# Fitting a helical minibinder to the UPF0102 protein A2297_09190

The target is A2297_09190, a bacterial protein of the UPF0102 family.

Target sequence: MVYYKKEVGKQGEDEAARYLRENGYEITDRNFRTRFGEIDIVALENKDIVFVEVKKRNNSSFGTAQAAVDFRKQGKLVKMAFQYIKSKNCGGANFRFDVLAISNGNIELIKNAFSARRGSYY

The binder is a small helical protein of 89 residues.

Starting binder: HEEEEEEKIIEKLIELLEKLIRKLLGDLFELLKGKDKNKKEIRERIKKYLREMRRVLEYLRKHGDSPEVDEFIESFEVFIEAVEEIIEQ

Computed backbone of the complex, before any changes:
């Protein structure tokens, strides 16, 4: 039976946080509330501030969605990131959005999961 | 023939939108780094990108005839609106 869950539970978020720390991220905030919703994890990788969304993957072969974030959700994430940056007065840093997908204990980290090119401005 | 050509055009337009998002996000984050210098220029560039995005969405709405394209357009408009709220502050 394929299990669908729109949100990841506390154990899934704890697994995500451990995975990120093991991969060189420093977690700075979790479940940061904004009026547009919650940012699951905010972390540092090198000097970049990274907003990480933790998602549960659907085992029914919607794999093409793992690299893509719904643009409706992207708009909300951008608003949440902007509010975070102002509230923490950290506008001098570089920023990025990552997705961490969890499926049956497997974790896939998708860096620069928005449509932005990964570091290229060409 | 014609359906295949139209699908190629739609795919290219979606790729164009993705490139515009990258340019726009770069400028948004520069706006947030936040010297007052150049903020007006950055906002005008963002508005230019938004206008280009809306023109592409208008084409997709007229020529895309599938639920997937419709949902893409609606989702992208939410992104555009979020950016507009940010730069109008």
């Amino acid at each position: 039976m394929v299990y669908y869950k729109k949100e990841v539970g506390k154990q899934g978020e704890d697994e995500a946080a451990r995975y990120l720390r093991e991969n060189g991220y420093e977690i700075t905030d979790r479940n940061f509330r904004t009026r547009f919703g919650e940012i699951d994890i905010v972390a540092l990788e090198n000097k970049d501030i990274v907003f990480v969304e933790v998602k549960k993957r659907n085992n029914s072969s919607f794999g093409t969605a793992q690299a893509a974030v719904d643009f409706r959700k992207q708009g909300k994430l951008v608003k949440m990131a902007f509010q975070y940056i102002k509230s923490k007065n950290c506008g001098g840093a570089n920023f990025r959005f990552d997705v961490l997908a969890i499926s049956n204990g497997n974790i896939e980290l998708i860096k620069n999961a928005f449509s932005a090119r990964r570091g290229s401005y060409y | 023939h014609e359906e295949e050509e139209e699908e190629k055009i739609i795919e290219k337009l979606i790729e164009l939108l993705e490139k515009l998002i990258r340019k726009l996000l770069g400028d948004l984050f520069e706006l947030l780094k936040g010297k007052d210098k150049n903020k007006k220029e950055i906002r005008e560039r963002i508005k230019k990108y938004l206008r280009e995005m809306r023109r592409v969405l208008e084409y997709l709405r007229k020529h895309g005839d599938s639920p997937e394209v419709d949902e893409f357009i609606e989702s992208f408009e939410v992104f555009i609106e979020a950016v507009e709220e940010i730069i109008e502050q």

The target site comprises a helix running through Phe71, Arg72, Lys79, Phe82 and Ile85, strands bearing Phe51, Asn94, Phe95 and Phe97, and loops at Gly91 to Ala93 and Phe114 to Arg118.

All structures and binding effects described here are computed, not measured. Each round makes one or more swaps in the parent, the best binder so far.

## Round 1

In the binder's helix 3, the swaps are Ser75 to Phe, Ala82 to Thr and Glu85 to Asp. The starting binder has no reliable placement on the target, so their original contacts are unknown.

If these swaps are introduced, the predicted verdict for binding is impairment. The variant also lacks a reliable placement, leaving no contacts to explain the loss. The parent stays.

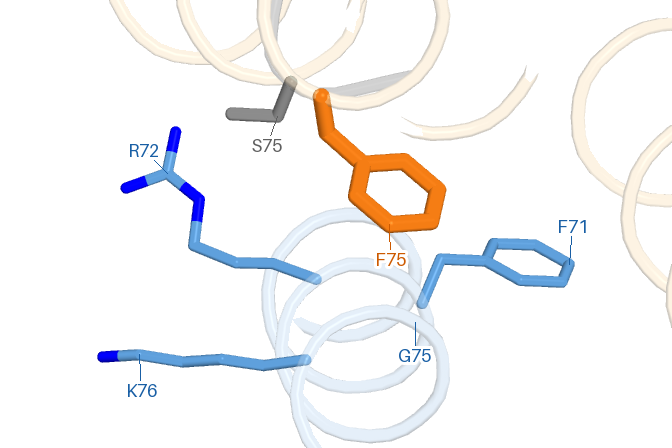
Ser75 to Phe near target Phe71, Arg72 and Gly75, with the old binder laid onto the new pose, the old side chain gray, the new one orange and target residues blue. In every panel, a dashed line is a polar contact in that particular model; the discussion ignores those that don't recur across predictions.

## Round 2

The swap is Phe76 to Met, exchanging an aromatic ring in helix 3 for a flexible hydrophobic chain. The ring has no established partner.

The variant's predicted affinity probably stays level with the parent's. Its position on the target remains uncertain, and the swap is dropped.

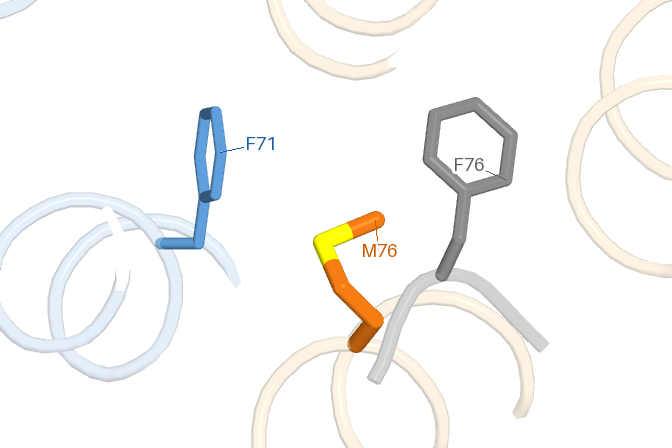
Phe76 to Met beside target Phe71.

## Round 3

Ser75 to Ala and Phe76 to Gly trim two neighbors in helix 3, neither with known contacts.

After these swaps, the binder is expected to hold the target about as tightly as the parent does. With neither design reliably placed, this says little about what the positions need. The parent stays.

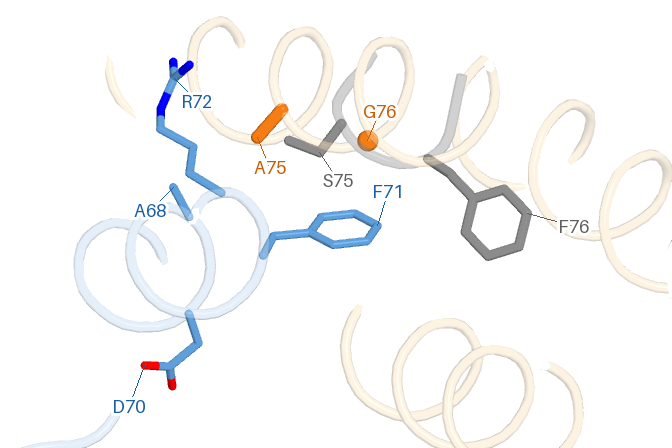
Ser75 to Ala and Phe76 to Gly near target Asp70, Phe71 and Arg72.

## Round 4

Glu74 to Asp shortens an acidic side chain in helix 3, again with no established partner.

With this swap, predicted binding gets better. The binder now takes a definite position, with Asp74 just grazing target Arg72. Their opposite charges may help, but so faint a contact hardly explains the gain. The variant becomes the parent.

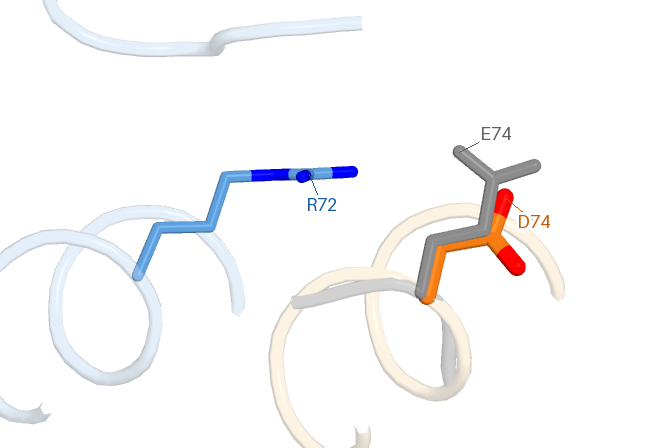
Glu74 to Asp beside target Arg72, with the old binder laid onto the new pose.

## Round 5

The swaps are Ile14 to Glu in helix 1 and Phe72 to Ala in helix 3. Ile14 makes no consistent contact, while Phe72 rests against target Phe71.

If both are introduced, the computed verdict is impairment. The binder loses its definite position. Alanine probably leaves the target's ring less covered, though the new charge at 14 could also contribute. Neither swap is kept.

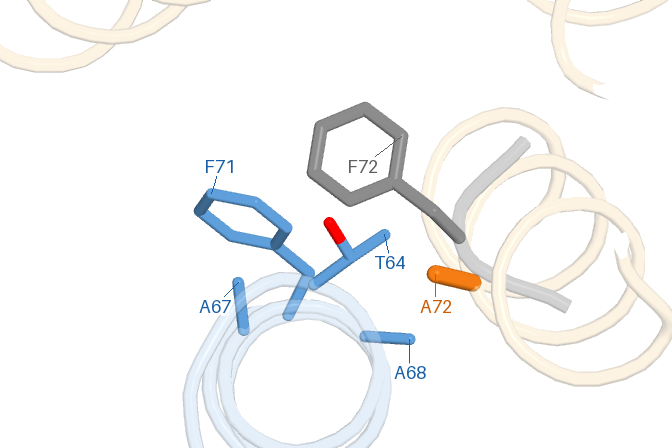
Phe72 to Ala, overlaid on the parent's pose, near target Ala67, Ala68 and Phe71.

## Round 6

Helix 1 receives Lys19 to Ala and Leu32 to Pro. Lys19 has no consistent partner, and Leu32 lies against target Phe82 and Ile85.

The variant's modelled affinity probably rises far above the parent's. Pro32 keeps both contacts and adds target Gly91. Binder Phe29 now meets target Phe82, and binder Lys33 reaches target Gly92. Proline restricts the backbone and may shape this stretch to fit the target loop, although Ala19, still without a partner, could share the credit. Both swaps carry forward.

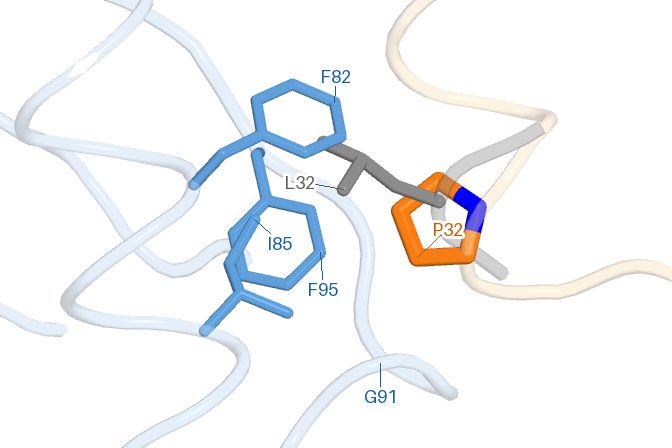
Leu32 to Pro among target Phe82, Ile85, Gly91 and Phe95.

## Round 7

The swaps are Lys33 to Leu, Phe72 to Met and Ser75 to Ile. In helix 1, Lys33 lies along target Gly92 and Asn94, hydrogen bonding to the latter. In helix 3, Phe72 touches target Phe71 and Ser75 touches target Arg72.

After these swaps, the binder is predicted to hold on far more loosely, and its placement becomes uncertain. Leucine's side chain cannot hydrogen bond, and isoleucine may crowd the target's arginine, but the effects cannot be separated. The parent stays.

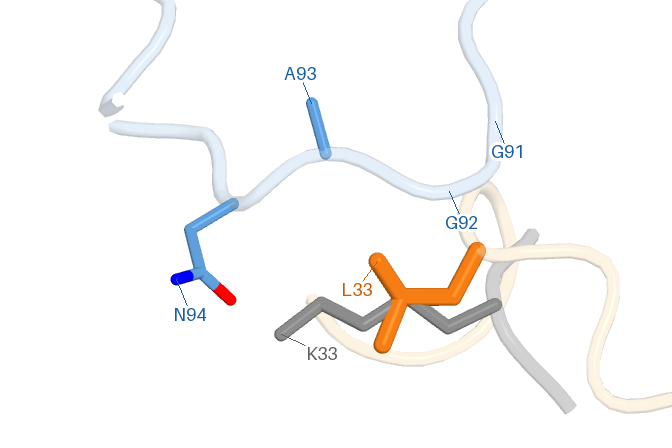
Lys33 to Leu, overlaid on the parent's pose, beside target Gly92, Ala93 and Asn94.

## Round 8

Phe79 to Asp replaces a helix 3 ring that nestles against target Phe71 and Gln74.

With aspartate here, predicted binding gets far worse, and no reliable placement survives. A short, charged side chain probably cannot replace the broad nonpolar face that meets the target's ring, and it is costly to shield from water. Phe79 stays.

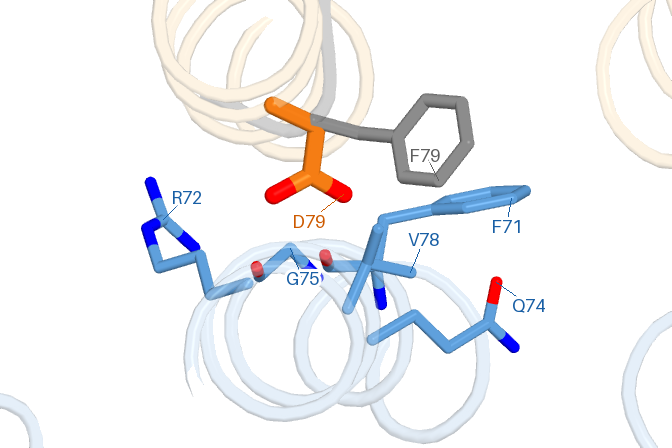
Phe79 to Asp, overlaid on the parent's pose, near target Phe71, Gln74 and Val78.

## Round 9

Phe79 to His puts a smaller, polar ring at the same position facing target Phe71 and Gln74.

If histidine is introduced, the predicted verdict is severe impairment, again without a reliable placement. Aromatic character alone seems insufficient. Together with aspartate, this suggests that the position needs hydrophobic bulk. The parent stays.

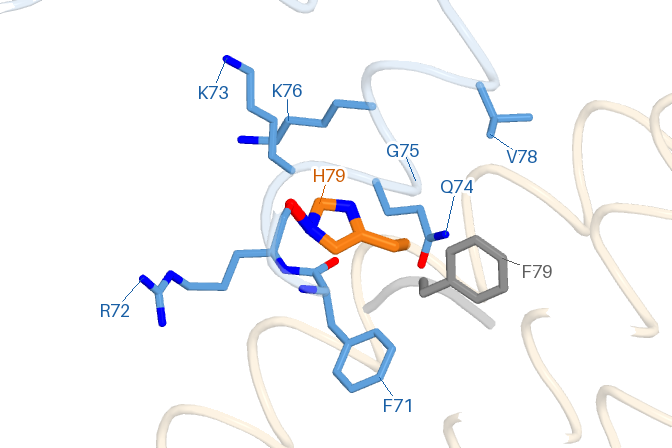
Phe79 to His near target Phe71, Gln74, Gly75 and Val78.

## Round 10

The swap is Glu71 to Trp in helix 3, where the glutamate forms a salt bridge with target Arg72.

The variant's computed affinity probably stays level with the parent's. Trp71 leans on target Val69 and Asp70, and binder Phe79 picks up target Phe114. The added packing may offset the lost salt bridge. The swap is not kept.

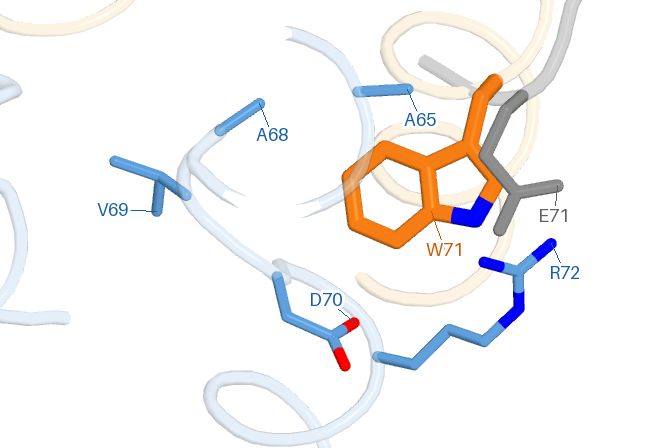
Glu71 to Trp beside target Val69, Asp70 and Arg72.

## Round 11

Helix 3 receives Asp74 to Gly and Ala82 to Gln. Asp74 only brushes target Arg72, while Ala82 sits against target Gly75 and Lys79.

After these swaps, the binder is expected to grip far more loosely, and it loses its definite position. Glycine may destabilize the helix, and glutamine may be too long where the target's glycine lets the helices approach closely. Either could be responsible, and both are dropped.

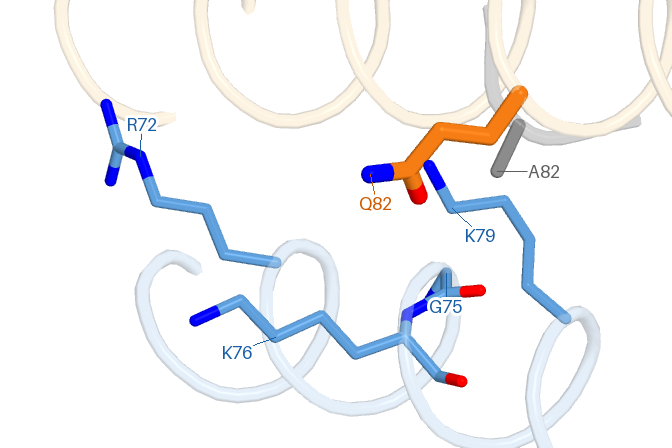
Ala82 to Gln, overlaid on the parent's pose, facing target Gly75 and Lys79.

## Round 12

The swaps are Glu18 to Lys and Phe29 to Leu, both in helix 1. Glu18 forms a salt bridge with target Arg117. Phe29 sits among target Phe82, Ile85, Phe95 and Phe97.

With this pair, predicted binding stays about where it was. Lys18 has no consistent partner, and Leu29 retains only target Phe97. The contacts do not explain why such losses cost so little. The parent stays.

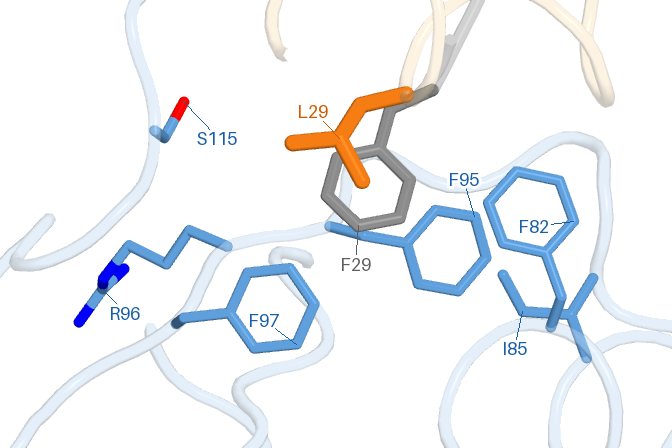
Phe29 to Leu among target Phe82, Ile85, Phe95 and Phe97.

## Round 13

Pro32 to Met alters the helix 1 residue touching target Phe82, Ile85 and Gly91.

If methionine is introduced, the modelled verdict is impairment. Met32 keeps target Phe82 and Ile85 but misses Gly91. Binder Phe29 also loses target Phe82, and binder Lys33 loses target Gly92. These are the contacts that arrived in round 6, suggesting that proline's shape positions its neighbors as leucine and methionine do not. Pro32 stays.

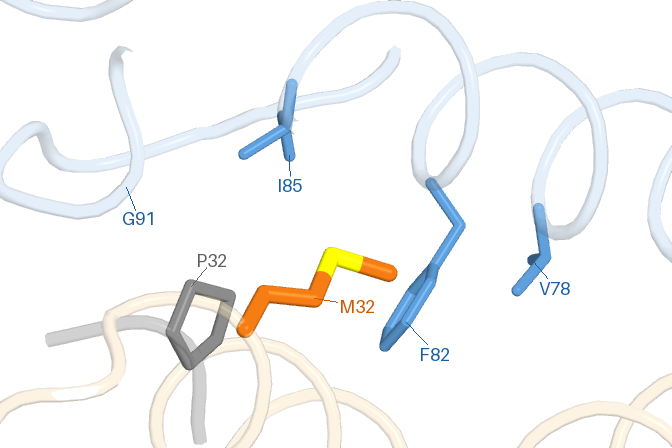
Pro32 to Met near target Phe82, Ile85 and Gly91.

## Round 14

Phe72 to Leu changes a helix 3 residue resting on target Phe71.

The variant's predicted affinity probably matches the parent's. Leu72 keeps that partner and adds target Thr64 and Ala67. Elsewhere, binder Glu18 gains target Phe71, while binder Val78 and Ile86 lose target Arg72 and Lys79, respectively. A sizable aliphatic side chain appears to serve as well as a ring here. The parent is unchanged.

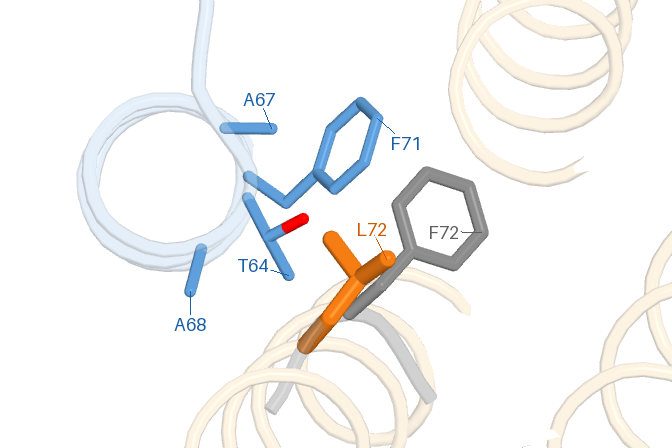
Phe72 to Leu near target Thr64, Ala67 and Phe71.

## Round 15

Glu71 to Gln preserves size but removes the charge that pairs this helix 3 residue with target Arg72.

After this swap, the binder is predicted to hold on more loosely. Gln71 finds no consistent partner. Like tryptophan, it gives up the salt bridge, but it supplies no packing in return, which probably accounts for the difference. Glu71 stays.

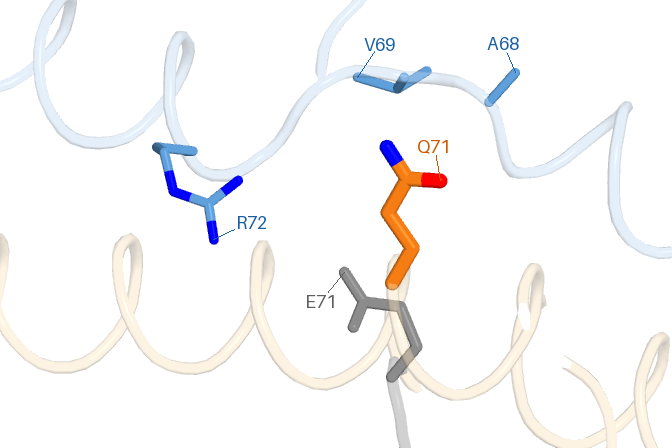
Glu71 to Gln near target Ala68, Val69 and Arg72.

## Round 16

This round combines Phe29 to Leu with Phe79 to His. Phe29 contacts target Phe82, Ile85, Phe95 and Phe97, while Phe79 contacts target Phe71 and Gln74.

With the two together, computed binding gets far worse, and the placement becomes uncertain. His79 alone does the same in round 9, so it is probably sufficient to explain the loss. The parent stays.

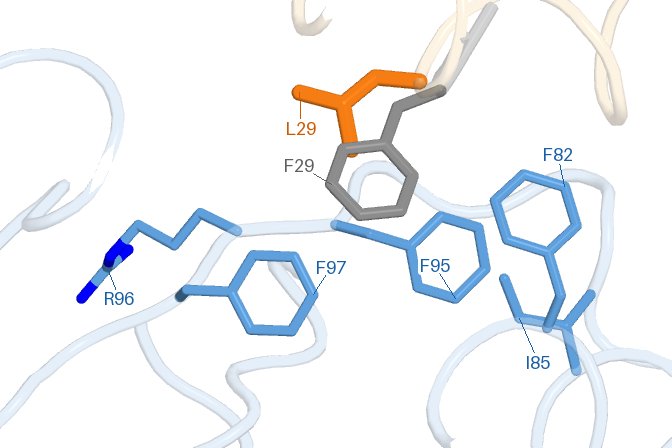
Phe29 to Leu, overlaid on the parent's pose, among target Phe82, Ile85, Phe95 and Phe97.

## Round 17

Leu25 to Ile moves the branch point of a helix 1 side chain that touches target Phe114.

If isoleucine is introduced, the predicted verdict is improvement. Ile25 reaches both target Phe97 and Phe114. Binder Ile21 and Phe79 also gain target Phe114, and binder Phe29 gains target Phe51, though binder Arg22 loses target Ser115. The new shape apparently lets several hydrophobic side chains settle more closely among the target's rings. The variant becomes the parent.

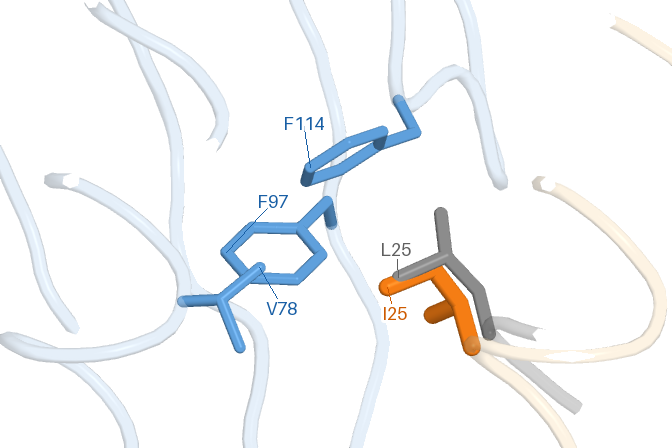
Leu25 to Ile near target Val78, Phe97 and Phe114.

## Round 18

The swaps are Glu18 to Asp and Lys23 to Tyr in helix 1, and Ile86 to Val in helix 3. Glu18 pairs with target Arg117, Lys23 has no consistent partner, and Ile86 lies against target Val78, Lys79 and Phe82.

The variant's modelled affinity probably rises above the parent's. Asp18 keeps the salt bridge, fits against target Ser115 and Arg117, and hydrogen bonds to target Ser115 and the Ala116 backbone. Binder Ile14 gains target Arg117, and binder Ile21 trades target Phe71 for Ala116. Tyr23 makes no consistent contact, and Val86 keeps the same partners. The shorter acid may draw the target loop closer, but no variant tests it alone. All three swaps carry forward.

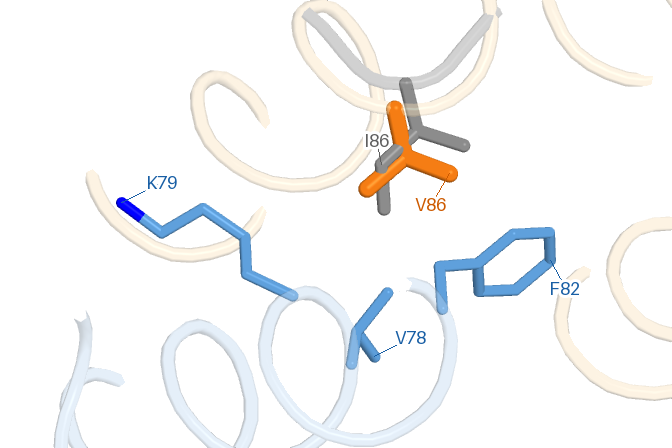
Ile86 to Val against target Val78, Lys79 and Phe82.

## Round 19

Helix 3 receives Phe76 to Gly and Ala82 to Asp. Phe76 rests on target Phe71, and Ala82 sits against target Gly75 and Lys79.

After these swaps, the binder is expected to hold on far more loosely. Gly76 scarcely reaches target Phe71. Asp82 forms a salt bridge with target Lys79 but loses Gly75, and the binder shifts. Binder Tyr23 now meets target Arg117 and Ser120, and binder Ile21 regains target Phe71, while binder Asp18 loses target Ser115 and binder Ile14 loses target Arg117. The new salt bridge apparently cannot repay the disturbed fit, whichever swap causes it. The parent stays.

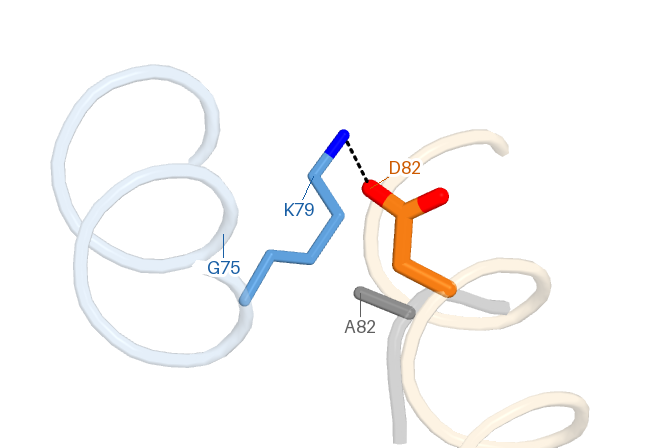
Ala82 to Asp facing target Gly75 and Lys79.

## What the target asks of a binder

The best design is the round 18 variant, predicted to bind far better than the starting binder, with a confidently modelled interface. It carries Glu18 to Asp, Lys19 to Ala, Lys23 to Tyr, Leu25 to Ile, Leu32 to Pro, Glu74 to Asp and Ile86 to Val.

Final binder: HEEEEEEKIIEKLIELLDALIRYLIGDLFELPKGKDKNKKEIRERIKKYLREMRRVLEYLRKHGDSPEVDEFIDSFEVFIEAVEEVIEQ

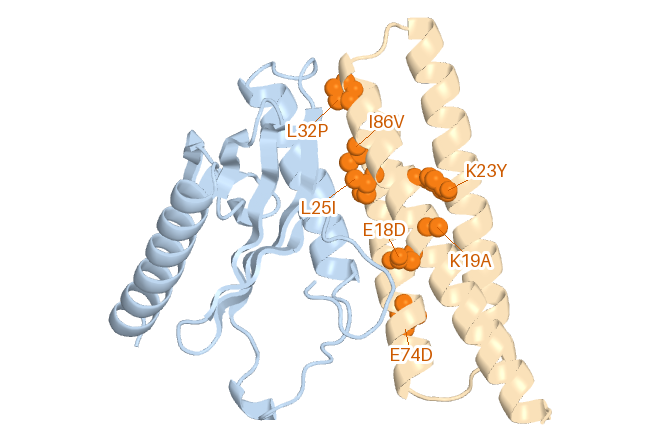
The whole final complex, with the target pale blue, the binder pale orange and side chains that differ from the start shown as orange spheres.

The predictions favor hydrophobic coverage of the target's phenylalanines by two binder helices. From helix 1, Ile21 and Ile25 cover target Phe114, Ile25 and Phe29 meet target Phe97, and Leu28, Phe29 and Pro32 gather around target Phe82. Isoleucine is preferred to leucine at 25, and proline to methionine at 32. From helix 3, Phe72, Phe76 and Phe79 surround target Phe71. Position 72 accepts leucine, whereas position 79 appears to need a large nonpolar side chain.

Around this core, the models favor matched polar partners: binder Asp18 with the target's Ser115 to Arg117 loop, binder Lys33 with target Asn94, and binder Glu71 and Glu85 with target Arg72 and Lys79, respectively. Aspartate is preferred to glutamate at binder position 74, for reasons that remain unclear.

In the binder, the predictions argue against aspartate or histidine at 79, and against removing the charge at 71 without adding packing. They also suggest keeping position 82 small where it faces target Gly75, although every larger residue there is tested alongside other swaps.